Mutating an antibody Fv against a PC4 domain protein

The target is the transcriptional coactivator p15 (PC4) C-terminal domain-containing protein from Protostomia: MMFELGKMRFVCVRSFKGKTFIDIREYYNDKGSGQMKPGKKGISLSIDQYEQFKCILDSIDKKINTV

The starting Fv, numbered sequentially along its heavy chain (HC) and light chain (LC): VH: DVQLVESGGGLVQPGGSRKLSCAASGFTSITSTEHWVRQAPEKGLEWVAYIFVGDGDNYYADTVKGRFTISRDNPKNTLFLQMTSLRSEDTAMYYCARVDFALFQLQAILDVWGAGTTVTVSS VL: DIQLTQSPASLAVSLGQRVTISCRASESLSDEDVDLLQWYQQKPGQPPKLLIYAASNLESGVPARFSGSGSGTDFSLNIHPVEEDDIAMYFCQQSRKLPWTFGGGTKLEIK

Modelled complex:
Amino acid sequence: MMFELGKMRFVCVRSFKGKTFIDIREYYNDKGSGQMKPGKKGISLSIDQYEQFKCILDSIDKKINTV
Amino acid sequence: DVQLVESGGGLVQPGGSRKLSCAASGFTSITSTEHWVRQAPEKGLEWVAYIFVGDGDNYYADTVKGRFTISRDNPKNTLFLQMTSLRSEDTAMYYCARVDFALFQLQAILDVWGAGTTVTVSS
Amino acid sequence: DIQLTQSPASLAVSLGQRVTISCRASESLSDEDVDLLQWYQQKPGQPPKLLIYAASNLESGVPARFSGSGSGTDFSLNIHPVEEDDIAMYFCQQSRKLPWTFGGGTKLEIK
């Protein structure tokens, strides 16, 4: 499941070794294959980290308004 | 829904030039590639070139490199194939086709094809 | 370049029978456990129409009597039961490596 964030960035929810991760990453079009491939710029969040991120969204929104 | 409509085909002499157009109706994602694929009479399908809509980066089959130029007018949502130095082996039905990576979980799938336009290279 | 060899080149079957079309690649089409092979149907005077993507995924709106299987270098398209609407050419196509290549096609006719 891939969700667009714009500028070639996507959120991917995937399983690895039985655990679920939320990957937020830049993608590129690979000229060898013509496929979209994950770039080096990104972060993978565990479920626990994603839950913590949701908990701080209001604080982030307030900071956006003061910068 | 997206529809692709090619135009610009016809008869041309060897060594001649021709510019094909492909008008897309509907939304075109910047996370997509647009392709030219050709089918010669009594032969299979041959991939020719693609352009990445987002940044204009492109790639060509060796059989057309240096002779064909793929381009796109993003405001008009129109794909082009400028063909030069045409040869008899370039005679084919030319299709435009689309990959929308978001629709197929970033897999490159040619899911929408135009009806094609015929180029005939003959003396 | 990756060569795709389809067999048979043509066949004729009775309505309701099973058809299996083979596609063999000159090298593996697997990338990160995804097999990058598609199947298309092409009727006379029409462009190719996507049937199956990534070896076994049925495209939306395609009847369930179509299915794809295989992995690595060996793939099959299965049609069961065959209906009159299935008279067409069938092509496999790989998207593992540029230039993307197509199989030579299989012509399906009804007896």

Nothing here is measured, as the structures and the effects on binding are all computed predictions.

Q: Were the binder to carry phenylalanine in place of HC Tyr50 and threonine in place of HC Tyr59, how would it fare relative to the starting design, our first reference?

A: Likely on par, so neither mutation is kept. Without its hydroxyl, position 50 loses a hydrogen bond to target Asn29 but still rests against Gly34. Position 59 only grazes target Lys31 either way. The Asn29 bond appears dispensable.

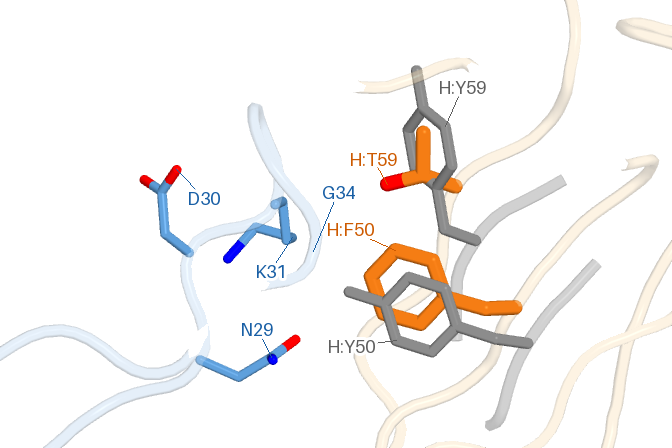
Phenylalanine in place of HC Tyr50 and threonine in place of HC Tyr59, with old side chains gray, new ones orange, and target Asn29, Lys31 and Gly34 blue. In every panel, a dashed line is a polar contact in that particular model; the text counts only contacts that most of the models share.

Q: Will the target be bound less tightly with methionine in place of LC Ser95?

A: Yes, less tightly, by prediction. Serine hydrogen-bonds to target Gln35 through both backbone and side chain. The longer methionine may not fit, but the variant yields no reliable structure to confirm this.

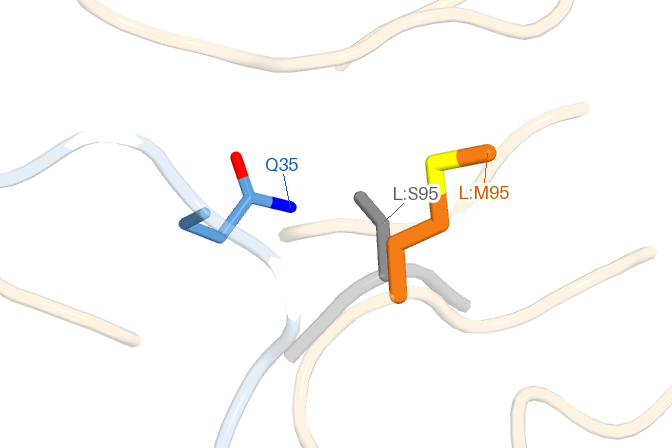
Methionine in place of LC Ser95, with target Gln35.

Q: How does a variant with glycine in place of HC Leu106 fare against the reference?

A: It is predicted to fare better, and becomes the reference. Leucine lies against target Met2, Phe10, Tyr27 and Met36, whereas glycine forms a backbone hydrogen bond with Met36. Nearby, HC Ala102 bonds to the backbone of target Met2 and HC Gln105 meets Met2 and Cys12, while HC Tyr50 lets go of Asn29 and Gly34. Glycine's flexibility may let this loop, CDR-H3, settle against the target's main chain.

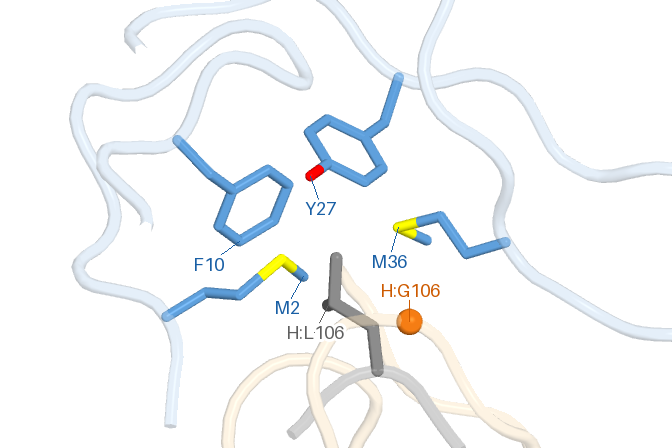
Glycine in place of HC Leu106, with target Met2, Phe10, Tyr27 and Met36.

Q: Would asparagine in place of LC Asp31, together with glycine in place of LC Ser95, hurt binding?

A: Yes, it is predicted to hurt. Neutral asparagine gives up the salt bridge to target Lys37, while glycine keeps the backbone bond to Gln35. HC Ala102 also loses its bond to target Met2. The missing charge is a plausible cause, though the mutations are not tested apart.

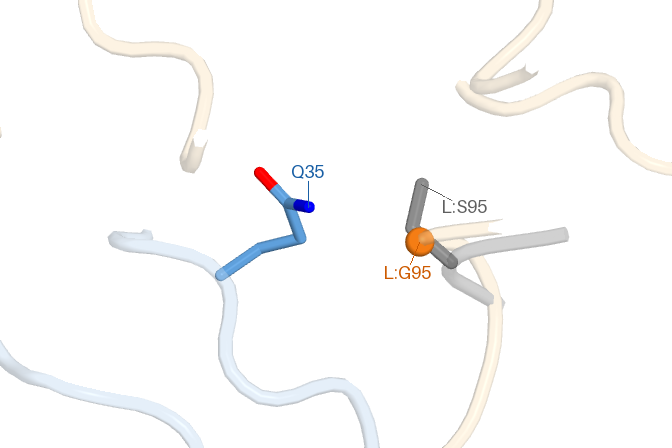
Glycine in place of LC Ser95, with target Gln35.

Q: True or false: leucine in place of HC Gln107, with alanine in place of LC Glu59, would favor binding.

A: False; the pair is expected to disfavor it. Position 107 only brushes target Gln35, and LC position 59 has no lasting contact, before or after. The harm may be indirect, since HC Gln105 leaves target Met2 and Cys12, and HC Gly106 loses its bond to Met36.

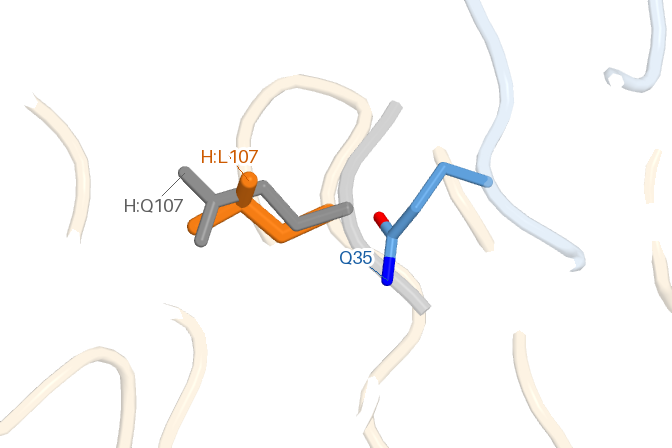
Leucine in place of HC Gln107, with target Gln35.

Q: How do leucine in place of HC Phe52 and tryptophan in place of HC Ala102 change affinity?

A: They are predicted to lower it sharply. In the reference, Phe52 touches target Met8, and Ala102 pairs with the backbone of Met2. Tryptophan may be too bulky for so close an approach, but no dependable structure emerges, and either mutation could be responsible.

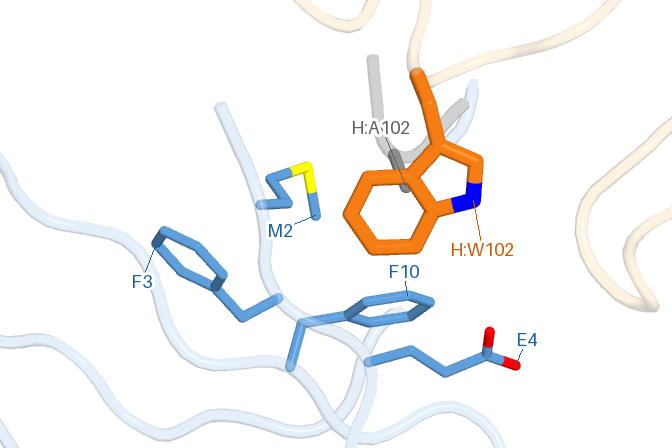
Tryptophan in place of HC Ala102, with target Met2, Phe3, Glu4 and Phe10.

Q: Were the binder to carry valine in place of HC Tyr59 and glutamine in place of LC Leu98, how would it fare?

A: Likely worse than the reference. Valine makes closer contact with target Lys31. Glutamine keeps the backbone bond to target Gly32, but its packing shifts from Ser33 and Gly34 to Gly32 and Ser33. Meanwhile CDR-H3 loses contacts with target Met2, Cys12 and Met36, which may outweigh the gains.

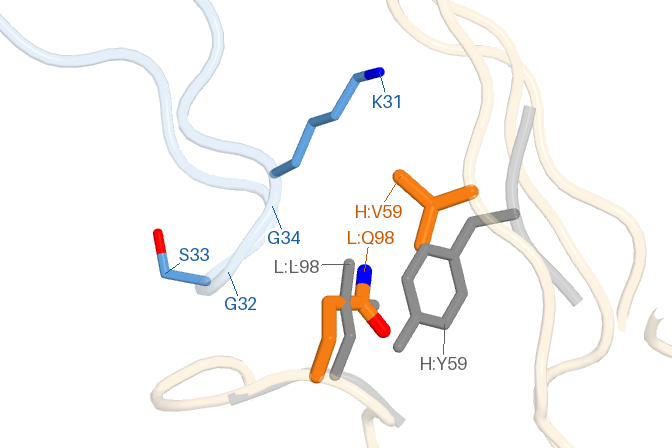
Glutamine in place of LC Leu98 and valine in place of HC Tyr59, with target Lys31 through Gly34.

Q: Will the target be bound less tightly with alanine in place of HC Asp57?

A: Yes, the modelled binding is weaker. Aspartate forms a salt bridge with target Lys31, whereas the short, uncharged alanine finds no stable partner. As the mutation comes alone, it suggests that this charge pair matters.

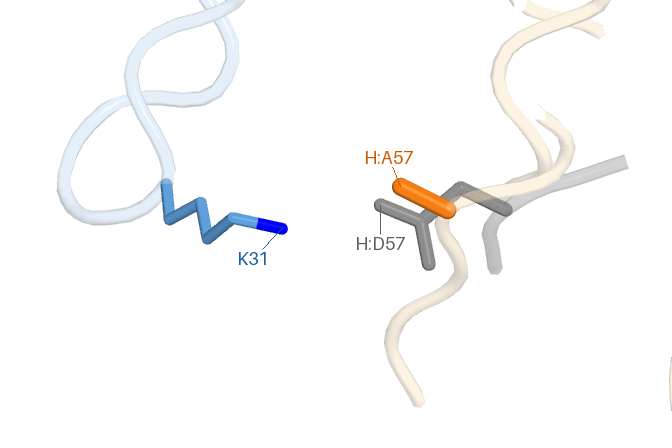
Alanine in place of HC Asp57, with target Lys31.

Q: How does a variant with glycine in place of HC Gln105 and leucine in place of HC Gln107 fare?

A: It is predicted to fare worse. Gln105 lies along target Met1, Met2 and Cys12, while glycine scarcely reaches the methionines. Position 107 still just skims target Gln35. Lost packing could explain the result, but this leucine also appears in an earlier losing pair and may share the blame.

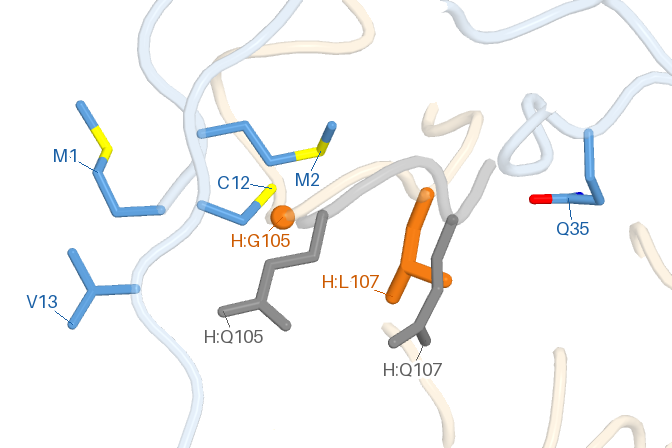
Glycine in place of HC Gln105 and leucine in place of HC Gln107, with target Met1, Met2, Cys12 and Gln35.

Q: Would asparagine in place of HC Thr33 hurt how the binder sticks?

A: Yes, it is expected to. Threonine has no persistent target contact, and asparagine adds only a faint touch on Asn29 and Gly34. HC Gly106 loses its bond to target Met36 and HC Gln105 leaves Cys12, so the mutation may disturb CDR-H3.

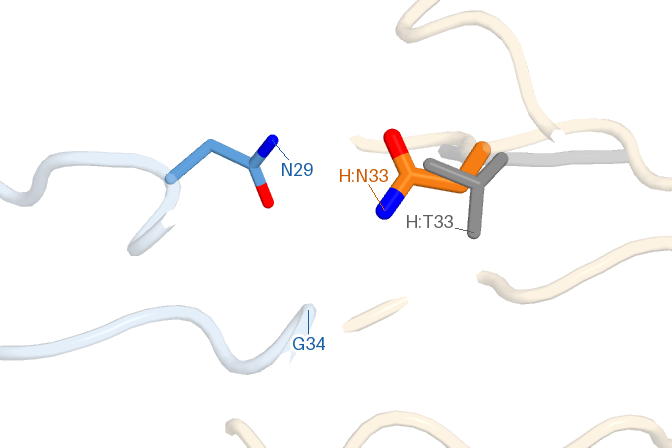
Asparagine in place of HC Thr33, with target Asn29 and Gly34.

Q: True or false: phenylalanine in place of HC Leu103 would favor binding.

A: False; the prediction is weaker binding. Leucine sits against target Met1, which phenylalanine hardly touches, and HC Gln105 again leaves target Cys12. The rigid ring may fit this spot less well.

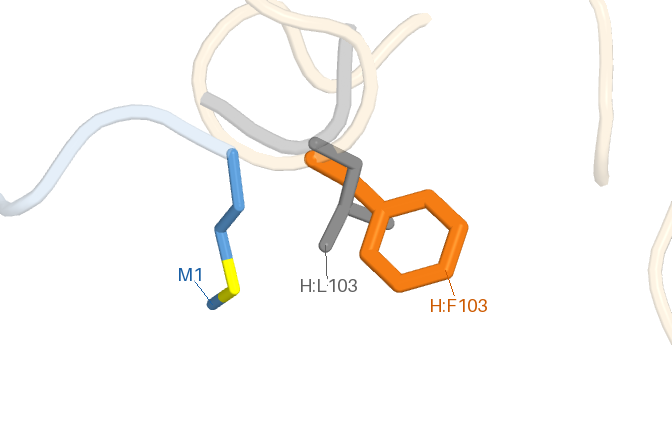
Phenylalanine in place of HC Leu103, with target Met1.

Q: How do asparagine in place of HC Thr31 and phenylalanine in place of LC Leu98 change affinity?

A: They are predicted to raise it, and both join HC Gly106 in the reference. Asparagine keeps threonine's hydrogen bond to target Glu4 and its contact with Phe10, adding packing against Glu4 and Lys7 and bonds to the backbone of Gly6 and Met8. HC Ile30 now meets target Lys7, and HC Asp55 forms a salt bridge with it. Phenylalanine simply repeats leucine's contacts. The amide, able to both donate and accept hydrogen bonds, seems well suited here, but neither mutation can be credited alone.

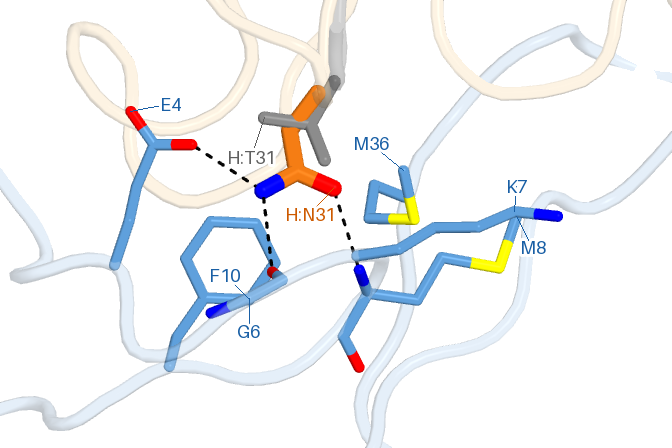
Asparagine in place of HC Thr31, with target Glu4, Gly6, Lys7, Met8 and Phe10.

Q: Were the binder to carry asparagine in place of HC Thr33 and lysine in place of HC Leu103, how would it compare with this reference?

A: Likely worse. Asparagine again only grazes target Asn29 and Gly34, and position 103 makes little contact with Met1 as either residue. HC Asp55 loses its salt bridge to target Lys7, which suggests an indirect cost.

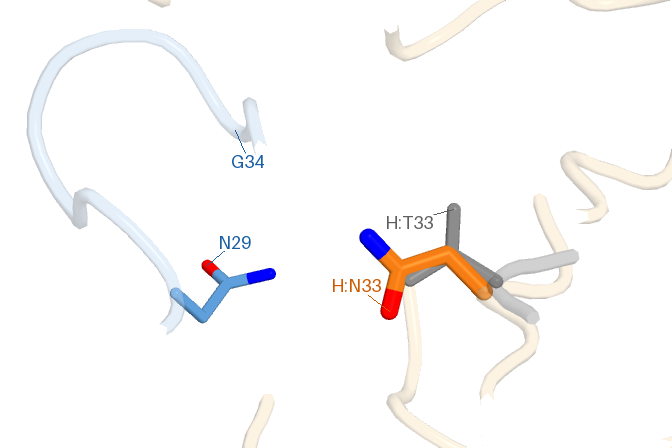
Asparagine in place of HC Thr33, with target Asn29 and Gly34.

Q: Will the target be bound less tightly with asparagine in place of LC Ser95?

A: No, about equally tightly by prediction, so serine stays. The bond to target Gln35 comes from the backbone and survives the mutation. The position seems to accept a compact polar side chain more readily than the long methionine.

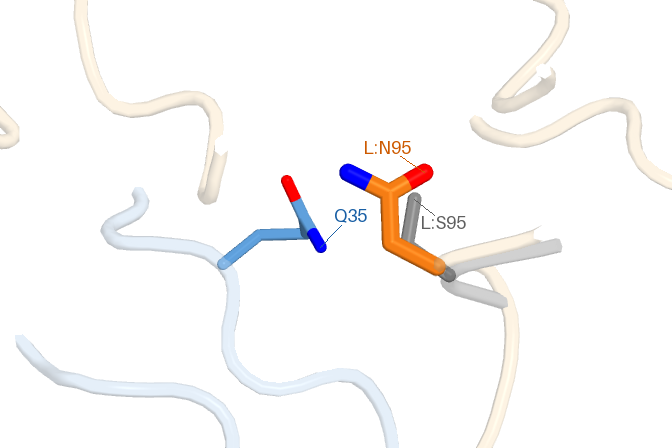
Asparagine in place of LC Ser95, with target Gln35.

Q: How does a variant with asparagine in place of HC Thr33 and alanine in place of HC Asp57 fare?

A: It is predicted to fare far worse. Asparagine gains a bond to the backbone of target Gly34, but alanine forfeits the Lys31 salt bridge. HC Ile30 also leaves target Lys7, and HC Asn31 loses its Gly6 bond and Glu4 packing. Each mutation is unfavorable alone in the previous reference, so their costs may combine.

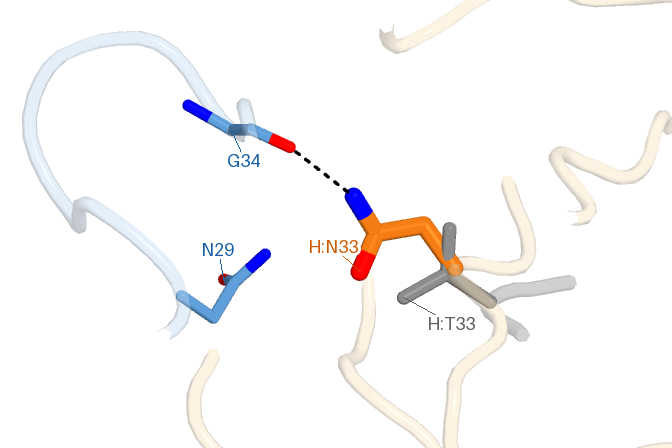
Asparagine in place of HC Thr33, with target Asn29 and Gly34.

The best design carries glycine in place of HC Leu106, asparagine in place of HC Thr31 and phenylalanine in place of LC Leu98. It is predicted to bind far better than the start, with moderate confidence in the modelled interface.

Its sequence: VH: DVQLVESGGGLVQPGGSRKLSCAASGFTSINSTEHWVRQAPEKGLEWVAYIFVGDGDNYYADTVKGRFTISRDNPKNTLFLQMTSLRSEDTAMYYCARVDFALFQGQAILDVWGAGTTVTVSS VL: DIQLTQSPASLAVSLGQRVTISCRASESLSDEDVDLLQWYQQKPGQPPKLLIYAASNLESGVPARFSGSGSGTDFSLNIHPVEEDDIAMYFCQQSRKFPWTFGGGTKLEIK

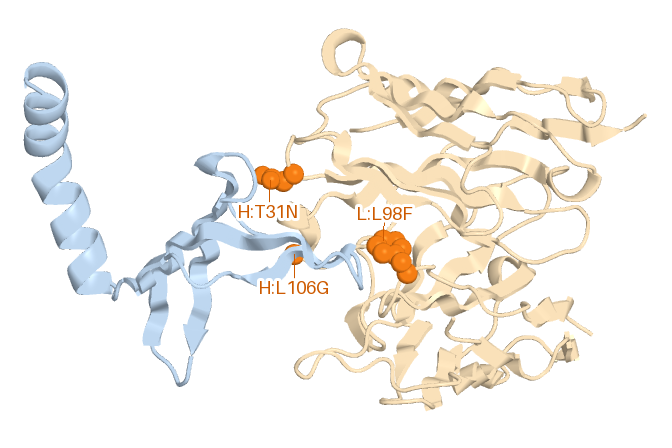
The final complex, with the target pale blue, the binder pale orange and the mutated side chains as orange spheres.

The predictions favor a binder that hydrogen-bonds to this target's main chain. Small residues at HC 102 and 106 pair with target Met2 and Met36, an amide at HC 31 reaches Gly6 and Met8, and a hydrophobic residue at LC 98 bonds through its backbone to Gly32. Aspartates at HC 55, HC 57 and LC 31 meet target Lys7, Lys31 and Lys37, respectively. HC Phe52, Phe101 and Gln105 cover the target's methionines, and serine or asparagine suits LC 95 beside target Gln35.

They disfavor removing the charge at HC 57, or placing asparagine at HC 33, phenylalanine at HC 103 or methionine at LC 95. Paired mutations also cast doubt on bulk at HC 102, leucine at HC 107 and a neutral LC 31. An added contact is not enough in itself: the bond from HC Tyr50 to target Asn29 returns in many variants that are predicted to bind worse.